Researcher: The target is a VOC domain-containing protein: MKNRVTGIGGLFFKSDDPKAAKEWYKKHLGFNTDDYGSTFWWQNKEGNDCSTQWSPFTKDTSYFEPSKKDFMFNYRVENLVELLAELEKEGVTIVGEMQEFEYGKFGWILDNEGNKIELWEPIDAAFK

The starting nanobody, numbered sequentially along its chain, is: QVQLQESGGGLVQAGGSLRLSCAGSGRISDFFIIAWFRQAPGKEREFVSSIEVQNDNKVYRDSVKGRFTIARDNAANAVYLQMNSLKPEDTAVYYCAAERPFSPVQYWGQGTQVTVSS

This is the structural model for those sequences.
Amino acid sequence: MKNRVTGIGGLFFKSDDPKAAKEWYKKHLGFNTDDYGSTFWWQNKEGNDCSTQWSPFTKDTSYFEPSKKDFMFNYRVENLVELLAELEKEGVTIVGEMQEFEYGKFGWILDNEGNKIELWEPIDAAFK
Amino acid sequence: QVQLQESGGGLVQAGGSLRLSCAGSGRISDFFIIAWFRQAPGKEREFVSSIEVQNDNKVYRDSVKGRFTIARDNAANAVYLQMNSLKPEDTAVYYCAAERPFSPVQYWGQGTQVTVSS
Repeated sequence: MKNRVTGIGGLFFKSDDPKAAKEWYKKHLGFNTDDYGSTFWWQNKEGNDCSTQWSPFTKDTSYFEPSKKDFMFNYRVENLVELLAELEKEGVTIVGEMQEFEYGKFGWILDNEGNKIELWEPIDAAFK
Repeated sequence: QVQLQESGGGLVQAGGSLRLSCAGSGRISDFFIIAWFRQAPGKEREFVSSIEVQNDNKVYRDSVKGRFTIARDNAANAVYLQMNSLKPEDTAVYYCAAERPFSPVQYWGQGTQVTVSS
């Protein structure tokens, strides 16, 4: 039985001051930070390099809409087109249209509590 | 490397209209959101309006609602801000900014001056 989600791709949260947050995490927890936040590299069971993004966002961002929560999680998936089709058949709310960019394919859904979830078919090399 | 350029600013009498344009070196359709901000001398930069590129969701600052209209034109690779019924309080440098999906990084233009005389 095949897992649909293969890992955590992103931890996004709203911050009063993203620059100050990045400085605090760099100073006290040793994060390597850049304009995006911080990228954490790990290896899956097959030994492939995978990335997880940690990013503070300003509170005025629309990226988490329609969710009103101060966070959004990104989950890595193997085949986003197929997964979104299956989720729609299961009655899961699809938010917007799937988008394709240099870092992979992106889709959005709502969970049973209205939290926005970002689903990502990754191109990890874009972060190296 | 994304570069944004505003145009269309100028001097106009109160009650007049201006149309600002935001164009980029890359495709506007590659962004999640394009927004207009403004900054008057001695004041903090403030949000004016935004448009989500994929779903046409538009947001306006309350003080410009009904007077300003944001729109995109993918064929022209541009986002416009139509400003009607202009007031002296709208005087500012207007900036466009863009955000990509999966990124908190904002890309900014150099700004265009709008001056509304009474």

Modeller: All structures and changes in binding here are computed predictions, and none is confirmed by measurement.

Researcher: Suppose the first step is P104V in the binder's CDR3. The starting pose is too uncertain to say what the proline touches. What happens to binding?

Modeller: Predicted binding decreases, so the starting design remains our template, the best design so far. The variant has no reliable pose either, so contacts cannot explain the loss.

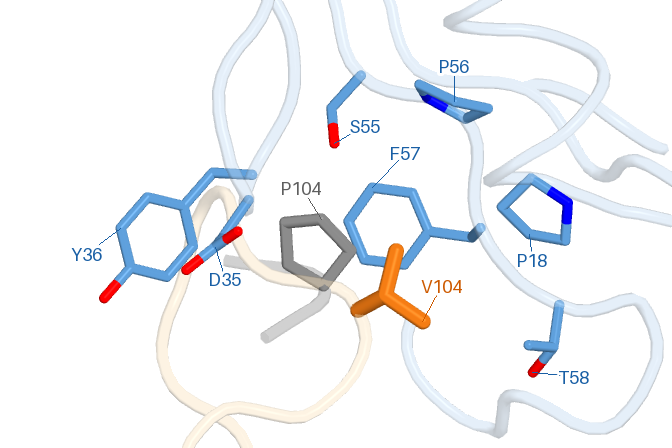
P104V with target residues including Y36, S55 and F57; in close-ups the old side chain is gray, the new one orange and the target's residues blue. These views use one predicted model apiece and draw its polar contacts as dashes; only those that persist from model to model count as bonds in the text.

Researcher: Briefly, what about R100Y, which trades a CDR3 arginine with unknown partners for an aromatic ring?

Modeller: It has essentially no predicted effect. The placement stays uncertain, and the template keeps its arginine.

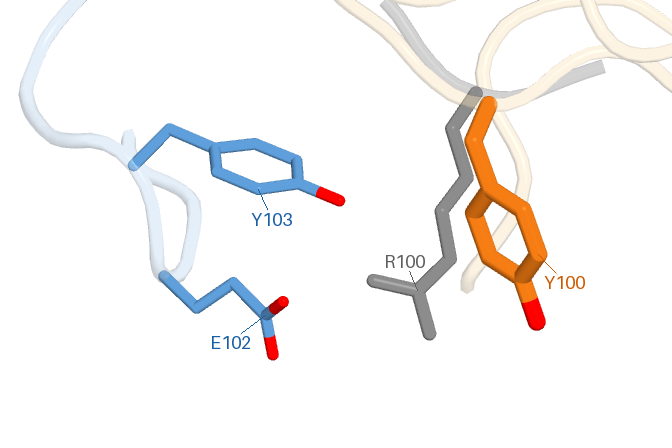
R100Y with target residues E102 and Y103.

Researcher: How does binding shift, if at all, with V105A? It trims another CDR3 residue whose contacts are unresolved.

Modeller: It doesn't shift appreciably in the predictions. No dependable pose emerges, and the swap is left behind.

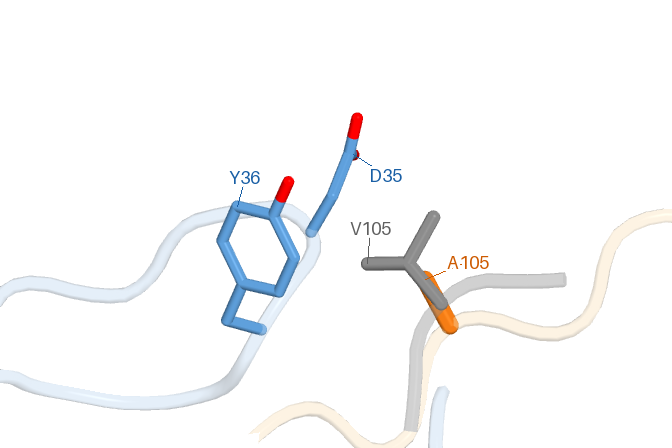
V105A with target residues D35 and Y36.

Researcher: E99Q removes a negative charge from CDR3, again with no established partner. Does it enhance affinity over the template?

Modeller: No, computed affinity is comparable. The binder still has no clear position on the target, and E99 stays.

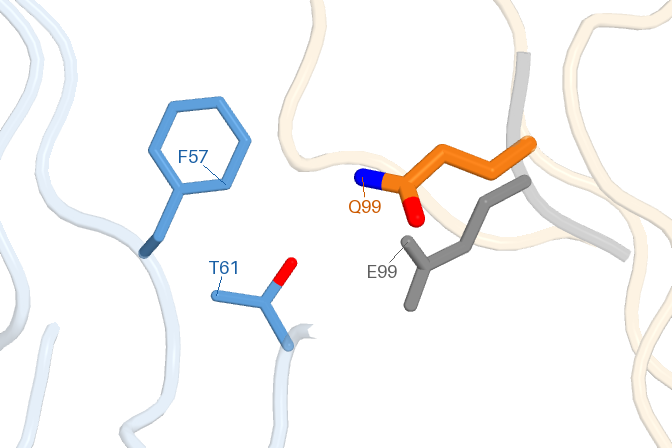
E99Q with target residues F57 and T61.

Researcher: In CDR1, F32N replaces a ring of undetermined contacts with a small amide. Is that a tighter or a looser binder?

Modeller: Looser, as modelled, so F32 stays. Without a trustworthy pose, the cause remains open.

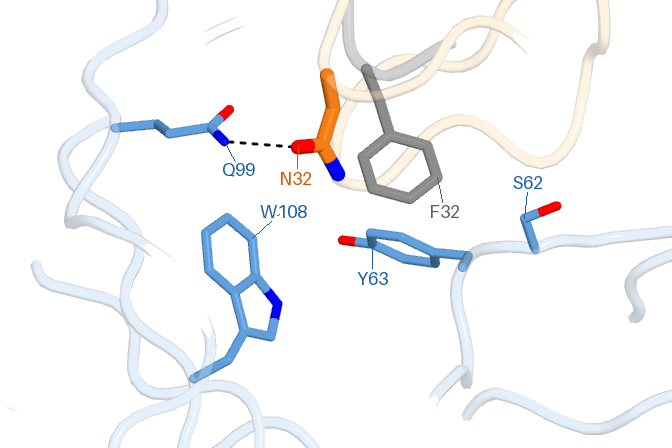
F32N with target residues S62, Y63, Q99 and W108.

Researcher: Do P101K and Y107F together improve or worsen binding? Neither original CDR3 residue can be placed against the target with confidence.

Modeller: They worsen predicted binding, and both are dropped. The pose is still unsettled, and their effects cannot be separated.

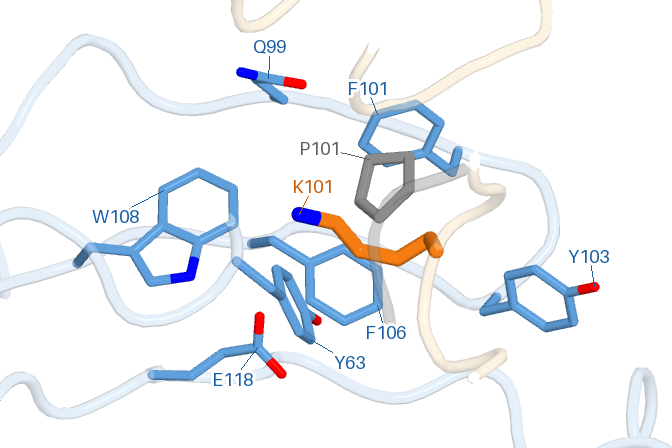
P101K with target residues including F101, Y103, F106 and W108.

Researcher: Suppose E99T and P104M go into CDR3, where the old contacts remain unknown. What happens?

Modeller: Binding is expected to decrease, so the template stands. Both variants lacking P104 fare worse, which may mean its rigid ring helps shape the loop, but this step has a second swap and no reliable pose.

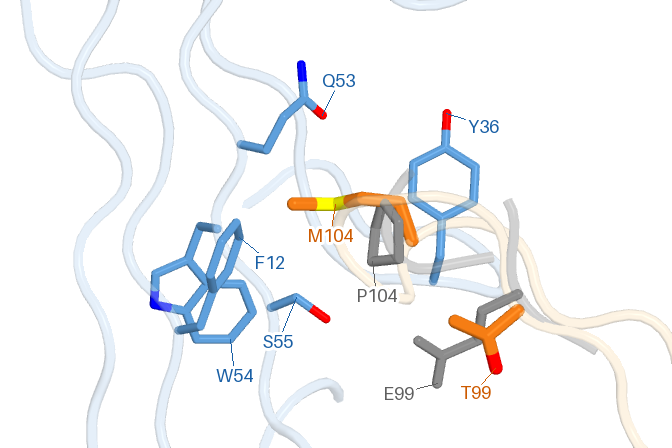
P104M and E99T with target residues including F12, Y36 and Q53, the old binder laid onto the new pose.

Researcher: Briefly, what do N57Y and K58T do to binding? Both are in CDR2, with no defined contacts beforehand.

Modeller: They improve predicted binding greatly, and this becomes the template. There is now a credible pose, in which binder Y57 rests against target V95 and G96, while binder T58 makes no lasting contact. A broad ring plausibly suits the valine and the exposed backbone at glycine. Removing the lysine could matter too, so the gain belongs to the pair.

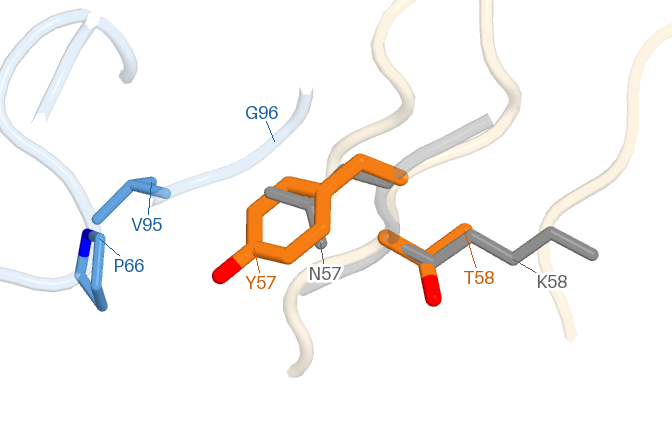
N57Y and K58T with target residues P66, V95 and G96, the old binder laid onto the new pose.

Researcher: How does binding shift with R100G and F102M in CDR3? Binder R100 only grazes target Y63. Binder F102 sits against target G9, F12, Q53, F106, W120 and F127, with a backbone hydrogen bond to Y63.

Modeller: It shifts upward in the predictions, and both swaps join the template. G100 also just brushes target Y63. M102 keeps the hydrogen bond and all those neighbours except G9. Flexible methionine may fit this largely aromatic pocket more comfortably, or glycine may relax the loop while shedding a little-used charge. This step cannot tell those apart.

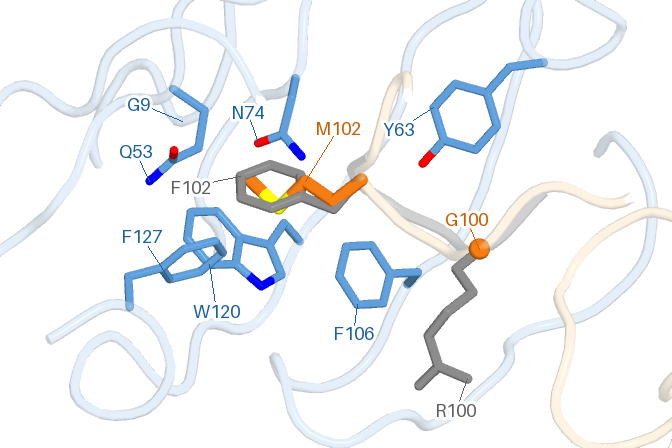
F102M and R100G with target residues including Y63, F106, W120 and F127.

Researcher: Binder N55, in CDR2, lies against target E97 and hydrogen-bonds to its backbone. Does N55D show enhanced affinity over the template?

Modeller: Yes, predicted affinity is enhanced, and the swap is kept. D55 preserves both interactions and adds a hydrogen bond to target Q99. Its negative charge sits close to that of E97, but carboxylates are good hydrogen-bond acceptors, and the new bond probably outweighs the repulsion.

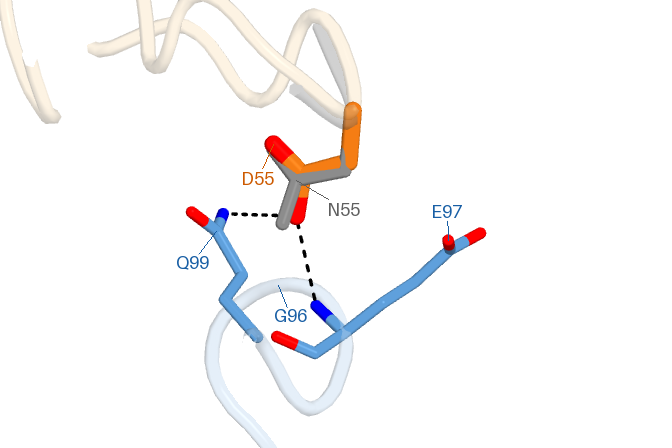
N55D with target residues G96, E97 and Q99.

Researcher: In this template, CDR1's F32 touches target Y63, Q99, F101 and W108. Is the F32D variant tighter or looser?

Modeller: Neither; modelled affinity about matches the template, which keeps F32. The aspartate reaches only target F101 and W108. Elsewhere, binder Q54 gains contact with target F101, and binder E99 settles against target S62, which may offset the loss of the ring.

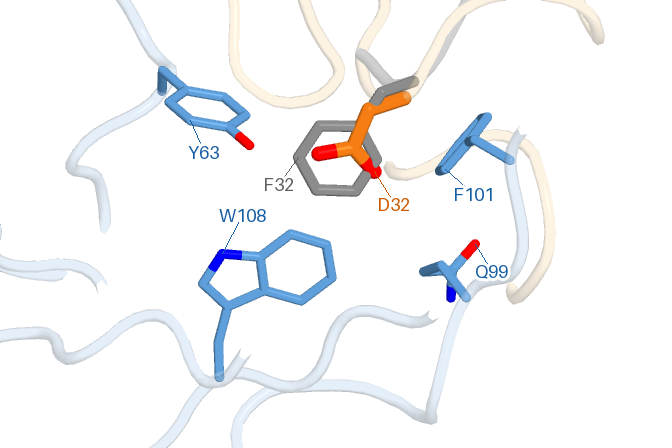
F32D with target residues Y63, Q99, F101 and W108.

Researcher: Does I33Q with E99K improve or worsen binding? CDR1's I33 leans on target S62 and Y63. CDR3's E99 lies against target T61 and hydrogen-bonds to T61 and S62, including the S62 backbone.

Modeller: It worsens predicted binding sharply, so neither swap is kept. Q33 hydrogen-bonds to target S62, but K99 only skims target F57 and Y63. The binder moves, and its framework residues F37, R45 and F47 lose their packing against target T61, D60 and E65, respectively. Lysine cannot accept hydrogen bonds as glutamate does, so losing that anchor is a likely cause, although I33Q may contribute.

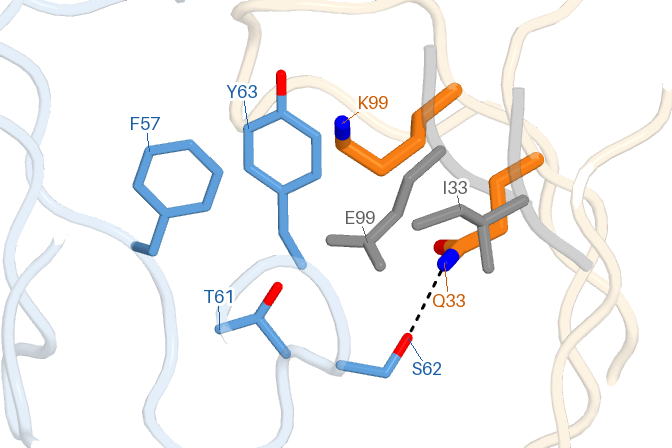
E99K and I33Q with target residues F57, T61, S62 and Y63.

Researcher: Take Y57N with Q106N. Binder Y57 covers target V95 and G96, while Q106, in CDR3, hydrogen-bonds to target T58 and the backbone of D60. What happens to binding?

Modeller: Computed binding falls steeply, and the template is unchanged. N57 finds no stable partner, and N106 instead lies against target D35, bonding to its backbone. Binder F37 loses target T61, and binder R45 loses its packing and salt bridge with target D60. New contacts from binder F47, S50 and Q54 to target D60, S62 and F101, respectively, apparently do not compensate. Both shorter side chains may fail to reach the old partners, but neither swap is isolated.

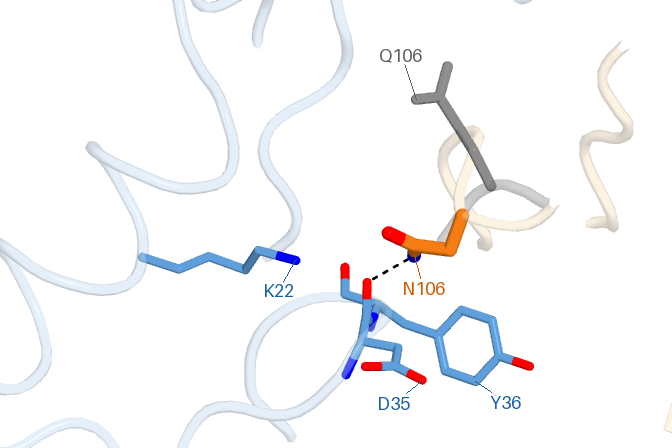
Q106N with target residues K22, D35 and Y36, the old binder laid onto the new pose.

Researcher: Briefly, F32T with Y57F? Binder F32 meets target Y63, Q99, F101 and W108, and binder Y57 meets V95 and G96.

Modeller: The pair impairs predicted binding and is set aside. T32 retains only target Y63 and W108, while the binder's new F57 still covers V95 and G96. Binder Q54 gains target F101, but binder D55 loses its hydrogen bond to target Q99, which may explain some of the drop. Since F32D is tolerated, losing the ring at 32 seems an insufficient explanation; threonine itself or the missing tyrosine hydroxyl could matter.

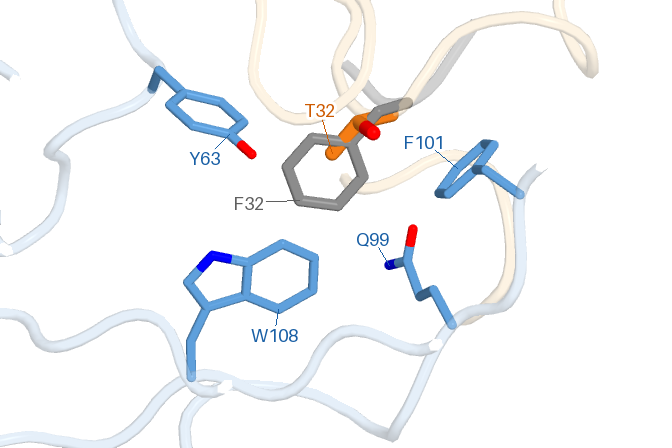
F32T with target residues Y63, Q99, F101 and W108.

Researcher: How does binding shift, if at all, with P101V? This CDR3 proline touches only target F101.

Modeller: Predicted binding shifts upward, and the swap enters the template. V101 nestles among target F101, Y103, F106 and W108. Its branched, nonpolar side chain probably fills this aromatic patch better than proline. A charged lysine would suit it less well, though the earlier P101K comes with another swap and an uncertain pose.

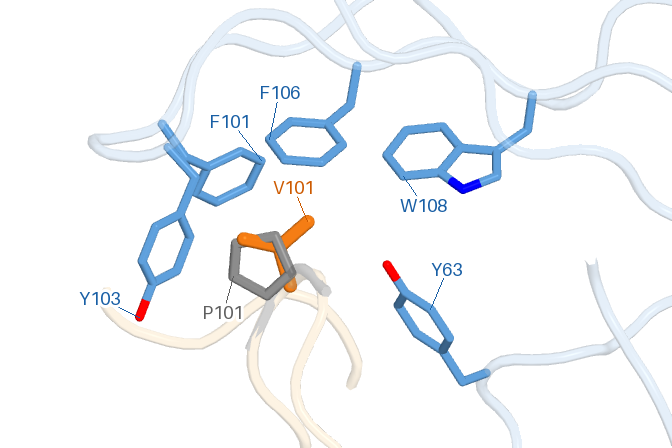
P101V with target residues Y63, F101, Y103, F106 and W108.

Researcher: Which design is best overall?

Modeller: The one carrying N55D, N57Y, K58T, R100G, P101V and F102M. It is predicted to bind far better than the start, with a confidently modelled interface.

Its sequence is: QVQLQESGGGLVQAGGSLRLSCAGSGRISDFFIIAWFRQAPGKEREFVSSIEVQDDYTVYRDSVKGRFTIARDNAANAVYLQMNSLKPEDTAVYYCAAEGVMSPVQYWGQGTQVTVSS

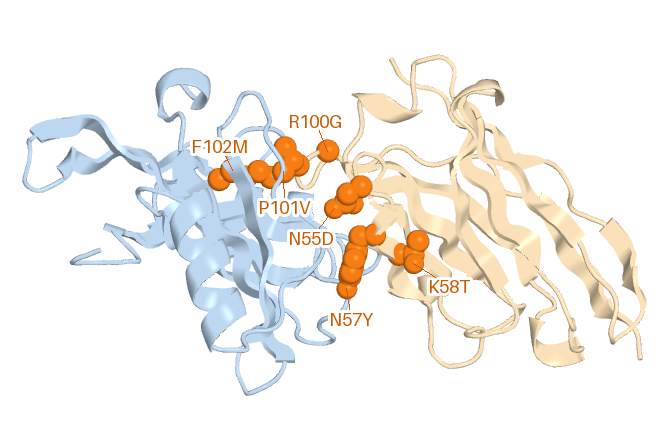
The whole final complex, with the target pale blue, the binder pale orange and the side chains that differ from the start as orange spheres.

Researcher: What does this target want from a binder?

Modeller: The predictions favor nonpolar CDR3 side chains against the target's aromatic residues: valine at binder position 101, and methionine at 102 together with glycine at 100. In CDR2, they favor aspartate at 55, bonding to target Q99, and tyrosine at 57 over target V95 and G96, accompanied by threonine at 58.

Along the target's stretch from T58 to Y63, they favor keeping polar partners: binder E99 and Q106 for hydrogen bonds, and framework R45 for a salt bridge to target D60, with binder I33 and F37 packing alongside. The framework's role is inferred from contacts alone. Binder P104, which ends up against target Y36, S55 and F57, also looks worth keeping, whereas position 32 accepts phenylalanine or aspartate.

The changes most disfavored are lysine at 99 with glutamine at 33, and shortening both 57 and 106 to asparagine. In the models, each pair disrupts local contacts and also disturbs the framework's hold on the target.